# Mutating a minibinder against CsgC

The target is the curli assembly protein CsgC from Pusillimonas: MNIDADIQVWLETAQRTQPQIIVPYVKSSTETTLKYVVEAHRSAAQGNSRLRQGGTIHLTADQATALGTLALTRSAQDTCEVTLTLRSADNTERKFQLPCPGFTPET

The starting design is an 83-residue minibinder: DKEKSYRIRLEGDDKFFEIEFSLDKDKGGPLDISLLLELLNRKPAIAVEKFSNKDADKLFDKLVKKLKKLIKDFDYKLYIYRN

Folding the sequences together gives this model.
Amino acid sequence: MNIDADIQVWLETAQRTQPQIIVPYVKSSTETTLKYVVEAHRSAAQGNSRLRQGGTIHLTADQATALGTLALTRSAQDTCEVTLTLRSADNTERKFQLPCPGFTPET
Amino acid sequence: DKEKSYRIRLEGDDKFFEIEFSLDKDKGGPLDISLLLELLNRKPAIAVEKFSNKDADKLFDKLVKKLKKLIKDFDYKLYIYRN
Repeated sequence: MNIDADIQVWLETAQRTQPQIIVPYVKSSTETTLKYVVEAHRSAAQGNSRLRQGGTIHLTADQATALGTLALTRSAQDTCEVTLTLRSADNTERKFQLPCPGFTPET
Repeated sequence: DKEKSYRIRLEGDDKFFEIEFSLDKDKGGPLDISLLLELLNRKPAIAVEKFSNKDADKLFDKLVKKLKKLIKDFDYKLYIYRN
């Protein structure tokens, strides 16, 4: 079976007001240990920021696992993207690019 | 000076945290920076700072001092870069 088809990733919003709180999740069909990097990249008119966090996690089969927590402050005109990079023990790497979830602007 | 840029990296045994940001010198106004750290099963520490070119170095120094205090009792290495 192709291991690539057995990994799901997604973002959940824990807080829609700012700072927006976003939690990345991963679920594998098999028990495995991965190295991960979560990156949030924001571009604004006045500047840019990149937040990165990573480490090693052990995944229990079919159990959703949080990869940390992101706090973002941005305006509607900012670009925002989350990239998840997963590396297995055999050095196979998978990247997932996800748009940042919507947030509640303060007007 | 065209642009101010800053980078902070915290490295532990199995985890790292990094923030990199830059401010455009020709476009005023603050840039909000949020950093959330989950250290050793403690509640996340969120630092939200508004950076502008006028005060950026001073505010960055305050952020660095806050991070040093937060990690003082843990085995993290702190790396700081600016230009």

The site centers on the target strand running from G47 to T56. The binder's second strand lies alongside it, paired through backbone hydrogen bonds. Its third strand and the following loop reach target R42, T69, A71 and T73.

All structures here, and all verdicts on binding, are computed rather than measured. Each variant is made from, and compared with, the best design so far, called the working design. Mutations always refer to the binder.

## Variant 1

L31F and D32T give a predicted gain. On the third strand, L31 touches target Q46 and G47, whereas the phenylalanine also reaches R42, A44, N48 and S49. T32 keeps the aspartate's backbone hydrogen bond to target R42 and its packing on T73. The ring's wider coverage may help, though neither mutation is tested alone. Both carry forward.

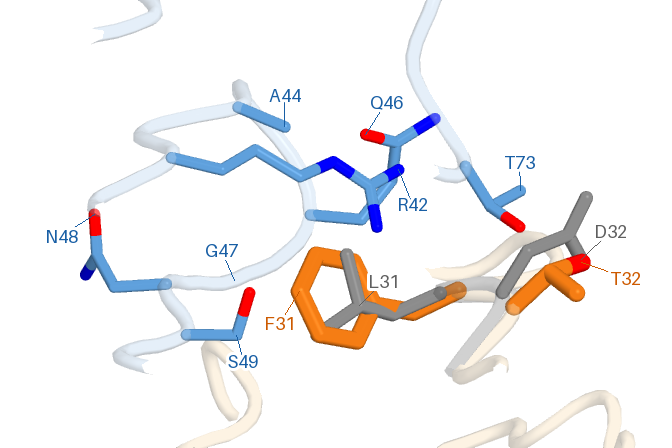
L31F and D32T beside target R42, A44, Q46–S49 and T73, with old side chains gray, new ones orange and target residues blue. Here and below, any dashes link polar atoms that lie close in one sampled model; the text follows the consensus of the predictions, so the two can differ.

## Variant 2

I19L, F31L and S34A bring a predicted gain. A34 trades the serine's hydrogen bond to target T73 for packing on P19 and A71, nonpolar neighbors that suit a methyl group. Binder V48 now meets target P19, F17 meets L51, and T32 gains a backbone bond to T73. These additions may outweigh the retreat of L19 from target L51 and the narrower reach of L31. This becomes the working design.

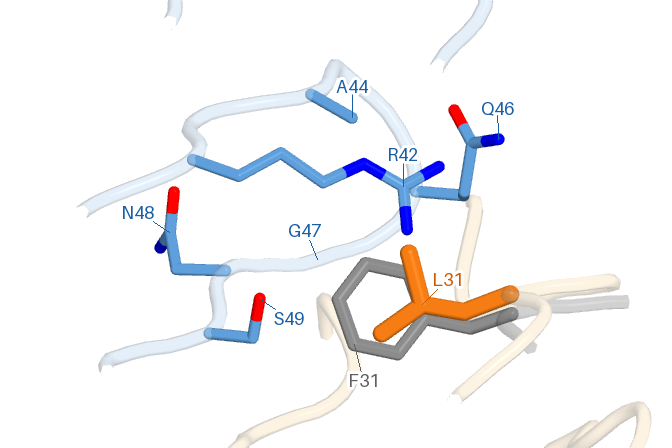
F31L beside target R42, A44 and Q46–S49.

## Variant 3

K15L, E18D and G28Y produce a large predicted loss. Positions 15 and 28 only graze the target, before and after. On the second strand, D18 keeps the backbone pairing with target R52 but loses the glutamate's salt bridge, probably because aspartate is one carbon shorter. Binder T32 also loses its backbone bonds to target R42 and T73.

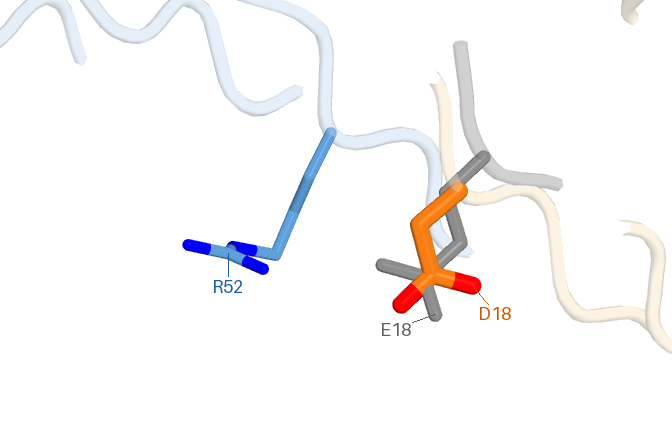
E18D beside target R52.

## Variant 4

The predicted result of F16H, D24E and L36I is a loss. On the second strand, F16 spreads over target V37, R52, Q53 and G54; the smaller, more polar histidine holds only G54. E24 behaves like the aspartate, and I36 adds contact with target I21, so the reduced packing at 16 is the likeliest cause.

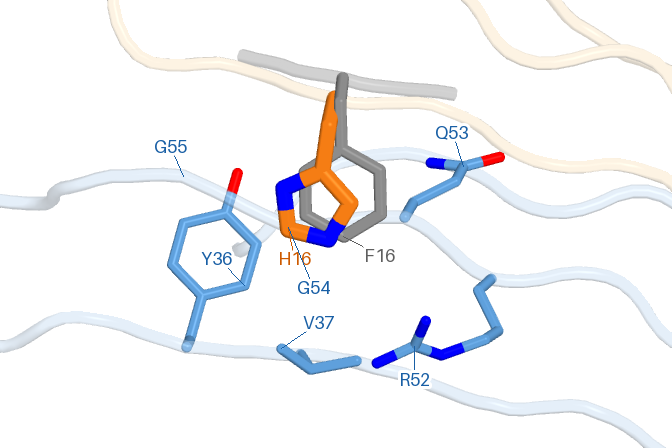
F16H beside target Y36, V37 and R52–G55.

## Variant 5

Combining L19F, P30G and A34M leads to a large predicted loss. F19 reaches target L51, and M34 keeps the alanine's partners, P19 and A71. In the loop, however, G30 loses the proline's backbone bond to target Q46, and neighboring L31 slips off G47. Swapping rigid proline for flexible glycine may loosen this stretch.

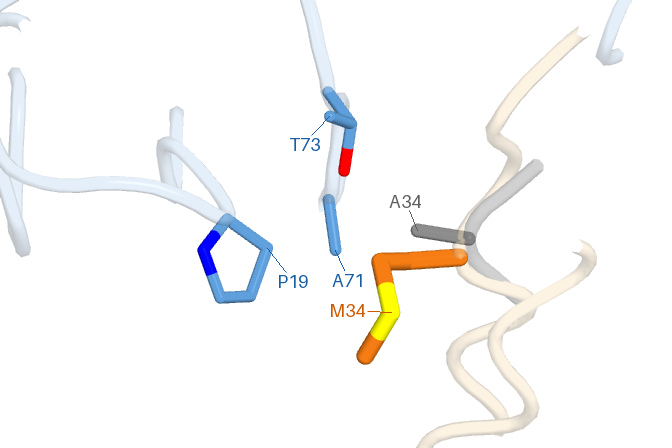
A34M beside target P19, A71 and T73.

## Variant 6

R9D, E20D and L31N cause a large predicted loss. D9 removes a positive charge near target R52 but makes no steady contact itself, and D20 preserves the backbone pairing with R50. N31 hydrogen-bonds to target R42 while giving up G47. A polar group may be a poor substitute for hydrophobic packing there, although the other mutations could contribute.

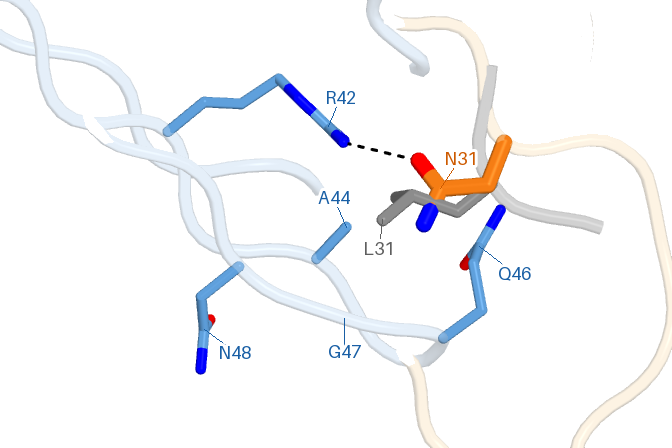
L31N beside target R42, A44 and Q46–N48.

## Variant 7

With F17Y and V48N, predicted binding is essentially unchanged. Y17 stays on target Q53 but leaves L51. The binder's new N48, on the fourth strand, still touches target P19 and hydrogen-bonds to T73, while T32 loses its own bond to T73. These exchanges may cancel, and the working design stays as it is.

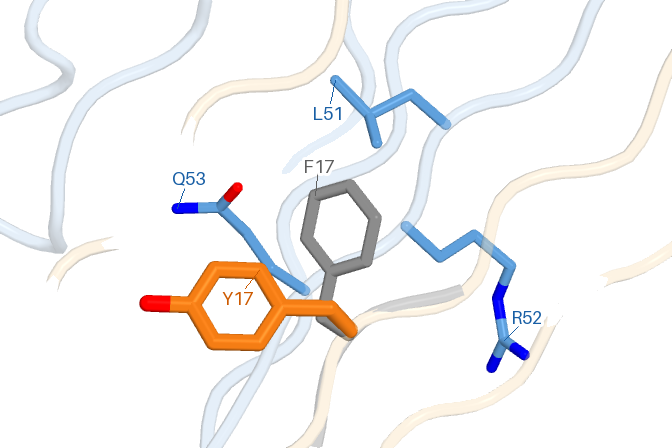
F17Y beside target L51, R52 and Q53.

## Variant 8

A large predicted loss follows F21H and S22H. On the second strand, H21 replaces the phenylalanine's packing on target S49 with a hydrogen bond. H22 keeps the backbone pairing with target N48 and adds packing. Binder T32 loses its backbone bonds to target R42 and T73, suggesting that the histidines disturb how the adjacent strand sits.

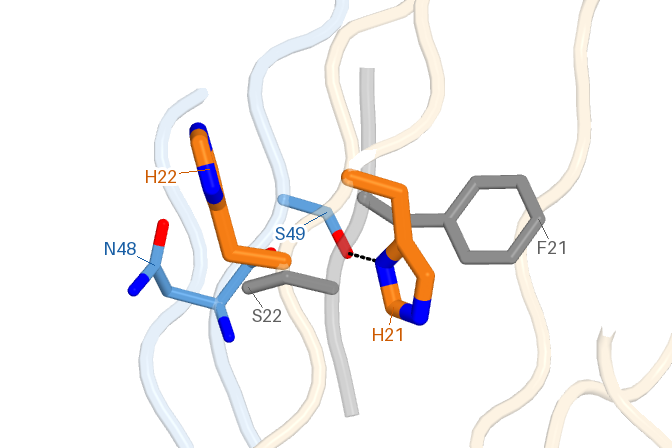
S22H and F21H beside target N48 and S49.

## Variant 9

E18Q, L19I and E38S together give a large predicted loss. Neutral Q18 cannot form the salt bridge with target R52. In the loop after the third strand, E38 packs on target G68 and T69 and hydrogen-bonds to both the backbone and side chain of T69; the short serine keeps only the backbone bond. I19 regains target L51, apparently too little to compensate.

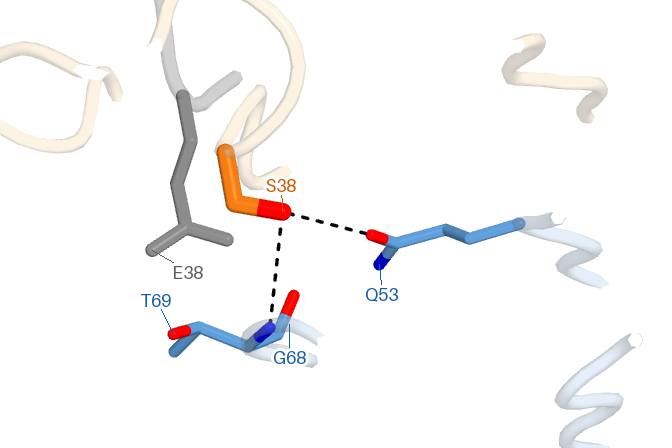
E38S beside target Q53, G68 and T69.

## Variant 10

Pairing L31F with L36A yields a predicted loss. F31 recovers the broad contact it had in variant 1. On the same strand, A36 still touches target T69 and A71 and adds L70, but binder A34 leaves A71. Since F31 has also accompanied a gain, the likelier problem is that alanine fills less space than leucine.

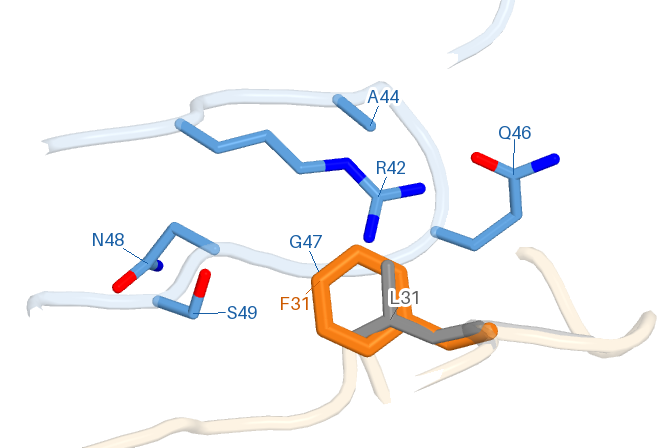
L31F beside target R42, A44 and Q46–S49.

## Variant 11

For F16Y and E38L, the prediction is a large loss. Y16 retains target R52, Q53 and G54 but lets go of V37. L38 has no side-chain group that can hydrogen-bond to target T69, and it makes no steady contact at all. Losing the glutamate's hold is the more conspicuous change.

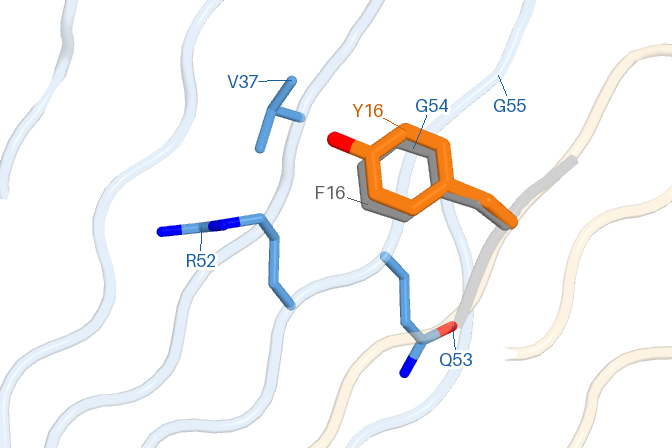
F16Y beside target V37 and R52–G55.

## Variant 12

F21N, T32A and L36F result in a large predicted loss. N21 touches and hydrogen-bonds to target S49, but offers less nonpolar surface than a ring. A32 stays against target T73 without the backbone bonds to R42 and T73. F36 loses the leucine's packing on target T69 and A71, perhaps because the ring does not fit there.

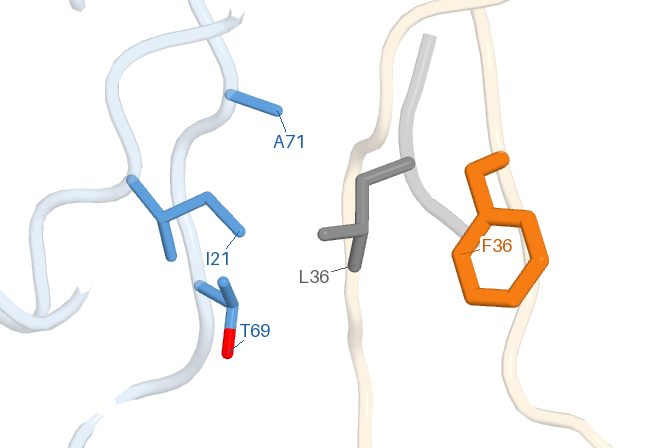
L36F beside target I21, T69 and A71.

## Variant 13

Making F16L, E18L and E38M incurs a large predicted loss. L16 keeps its backbone bond to target G54 but none of the ring's packing. L18 rests on target R52 without a salt bridge, and M38 only brushes T69. The backbone pairing at 16 and 18 survives, which suggests that pairing needs support from suitable side chains.

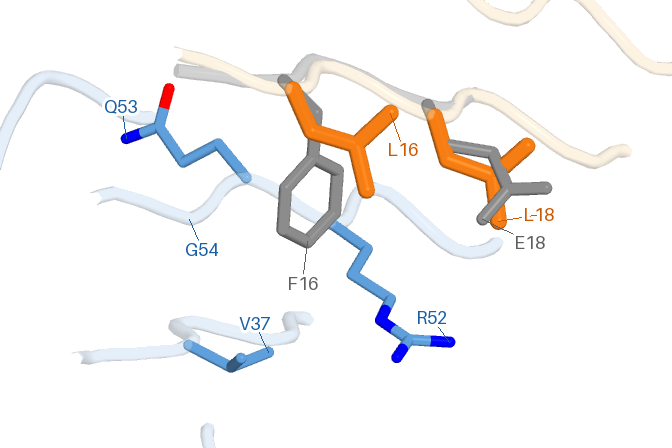
F16L and E18L beside target V37 and R52–G54.

## Variant 14

F16Y and A34T lead to a predicted loss. Here Y16 packs only on target G54. T34 keeps target P19, leaves A71 and hydrogen-bonds to T73, while binder T32 loses its bond to T73 and V48 leaves P19. Both mutations may give up useful packing for a hydroxyl group.

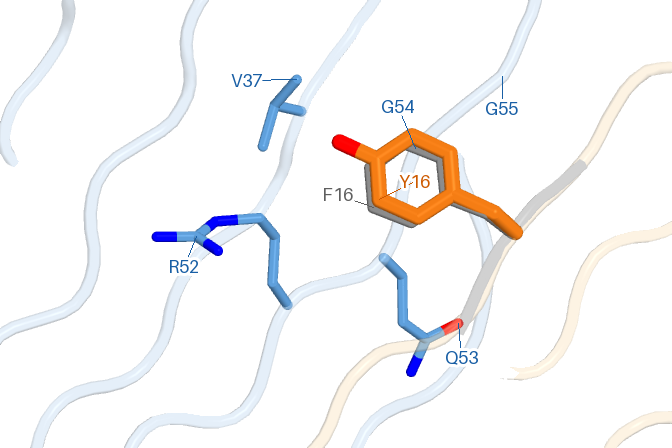
F16Y beside target V37 and R52–G55.

## Variant 15

A large predicted loss comes with F17R, E20D and F21L. R17 leaves target L51 but hydrogen-bonds to Q53 and the backbone of T69. D20 still pairs with target R50, and L21 still touches S49. Farther along, binder D24 and L31 lose packing on target Q46 and G47, respectively. The contacts do not single out a cause.

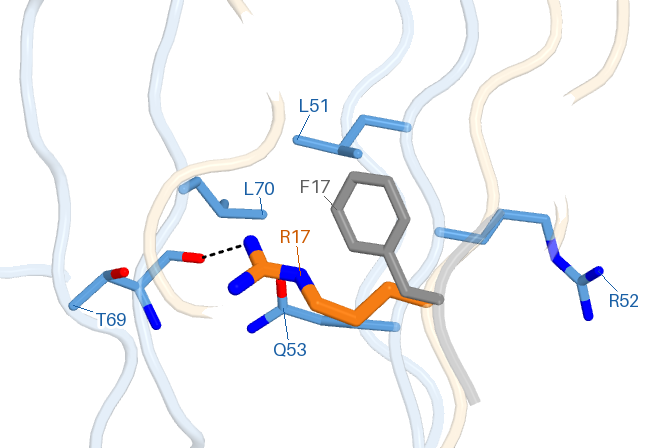
F17R beside target L51–Q53, T69 and L70.

## Variant 16

F16Y, E20R and A34T register a predicted loss. Y16 covers target R52 through G54 but again misses V37. T34 keeps target A71 this time, yet binder T32 and V48 lose the same contacts as in variant 14. R20 preserves the backbone pairing with target R50. The similar outcome suggests that the shared mutations matter more than this charge reversal.

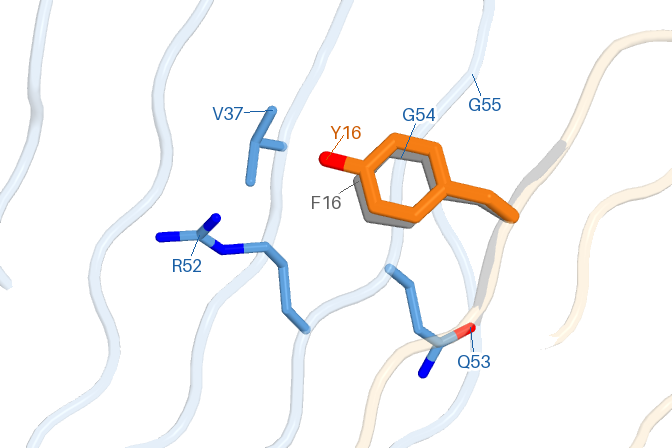
F16Y beside target V37 and R52–G55.

## Variant 17

S22K and G29L give a large predicted loss. K22 maintains the backbone pairing with target N48, and L29, like the glycine, only grazes Q46. The changes appear elsewhere: binder L31 leaves target G47, while T32 and E38 lose bonds to R42 and the T69 backbone. Leucine might restrict a loop shape that glycine allows, but the local contacts leave this unexplained.

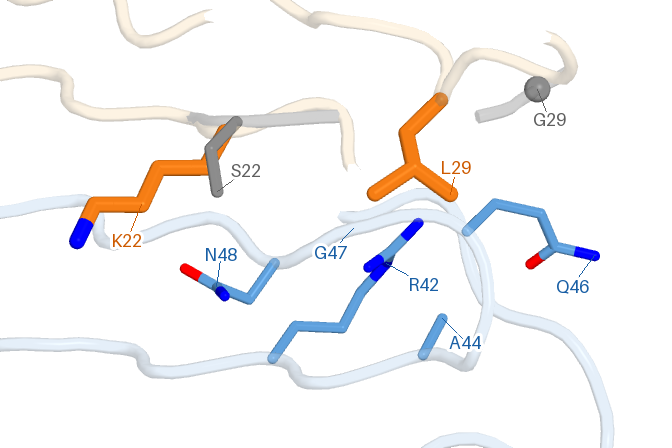
S22K and G29L beside target R42, A44 and Q46–N48.

## Variant 18

The pair D24N and L36V brings a predicted loss. In the loop, N24 keeps the aspartate's contacts with target Q46 and adds a bond to the A45 backbone. V36 still touches target T69 and A71, but binder A34 leaves A71 and V48 leaves P19. The shorter, branched valine may shift the packing along this strand.

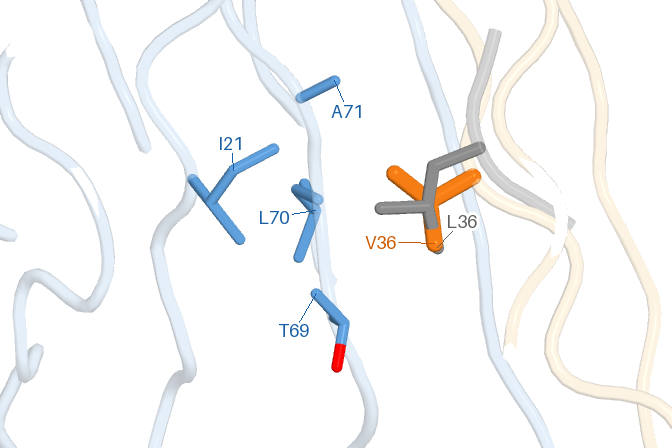
L36V beside target I21 and T69–A71.

## Variant 19

L31F, I33V and L35M, all on the third strand, produce a predicted gain. F31 extends the leucine's contacts to target R42, N48 and S49. V33 stays peripheral, and M35 lightly touches target L51, which L35 did not steadily reach. Binder L19 now packs on L51 in place of F17, while A34 and V48 leave target A71 and P19. The ring plausibly helps, though its effect is not isolated. All three mutations are kept.

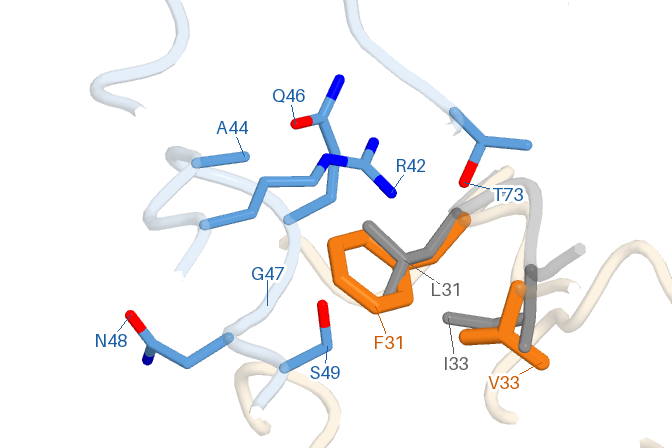
L31F and I33V beside target R42, A44, Q46–S49 and T73.

## The final design

Variant 19 is the best overall, with a confidently modelled interface and a large predicted gain over the start. It carries I19L, L31F, D32T, I33V, S34A and L35M.

Its sequence is: DKEKSYRIRLEGDDKFFELEFSLDKDKGGPFTVAMLLELLNRKPAIAVEKFSNKDADKLFDKLVKKLKKLIKDFDYKLYIYRN

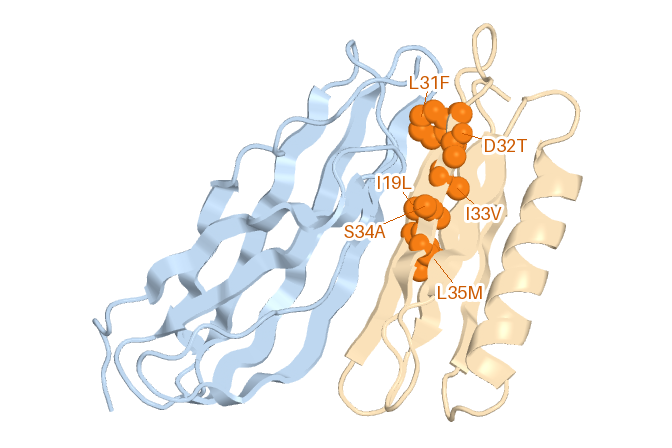
The final complex, with the target pale blue, the binder pale orange and side chains that differ from the start as orange spheres.

## What this target wants

The predictions favor a binder strand paired along target N48 to T56, with specific side chains supporting it. Binder F16 covers target V37 and R52–G54, F21 rests on S49, and E18 supplies the length and charge to reach R52. Every variant replacing one of these shows a predicted loss, although mutations always come in groups, so individual effects remain inferences.

On the third strand, the predictions favor a hydrophobic residue at 31: phenylalanine covers the most surface, but leucine also works. They favor threonine at 32, bonded to target R42 and T73, a small alanine at 34, and leucine at 36 against target I21, T69 and A71. Just beyond, glutamate at 38 provides hydrogen bonds to target T69.

The models argue against shortening or neutralizing E18 and E38, making positions 16, 21 or 31 more polar, or reshaping L36. Changes to binder S22, G29 and P30 also call for caution. An added hydrogen bond is not enough to expect a gain, especially when it costs packing elsewhere.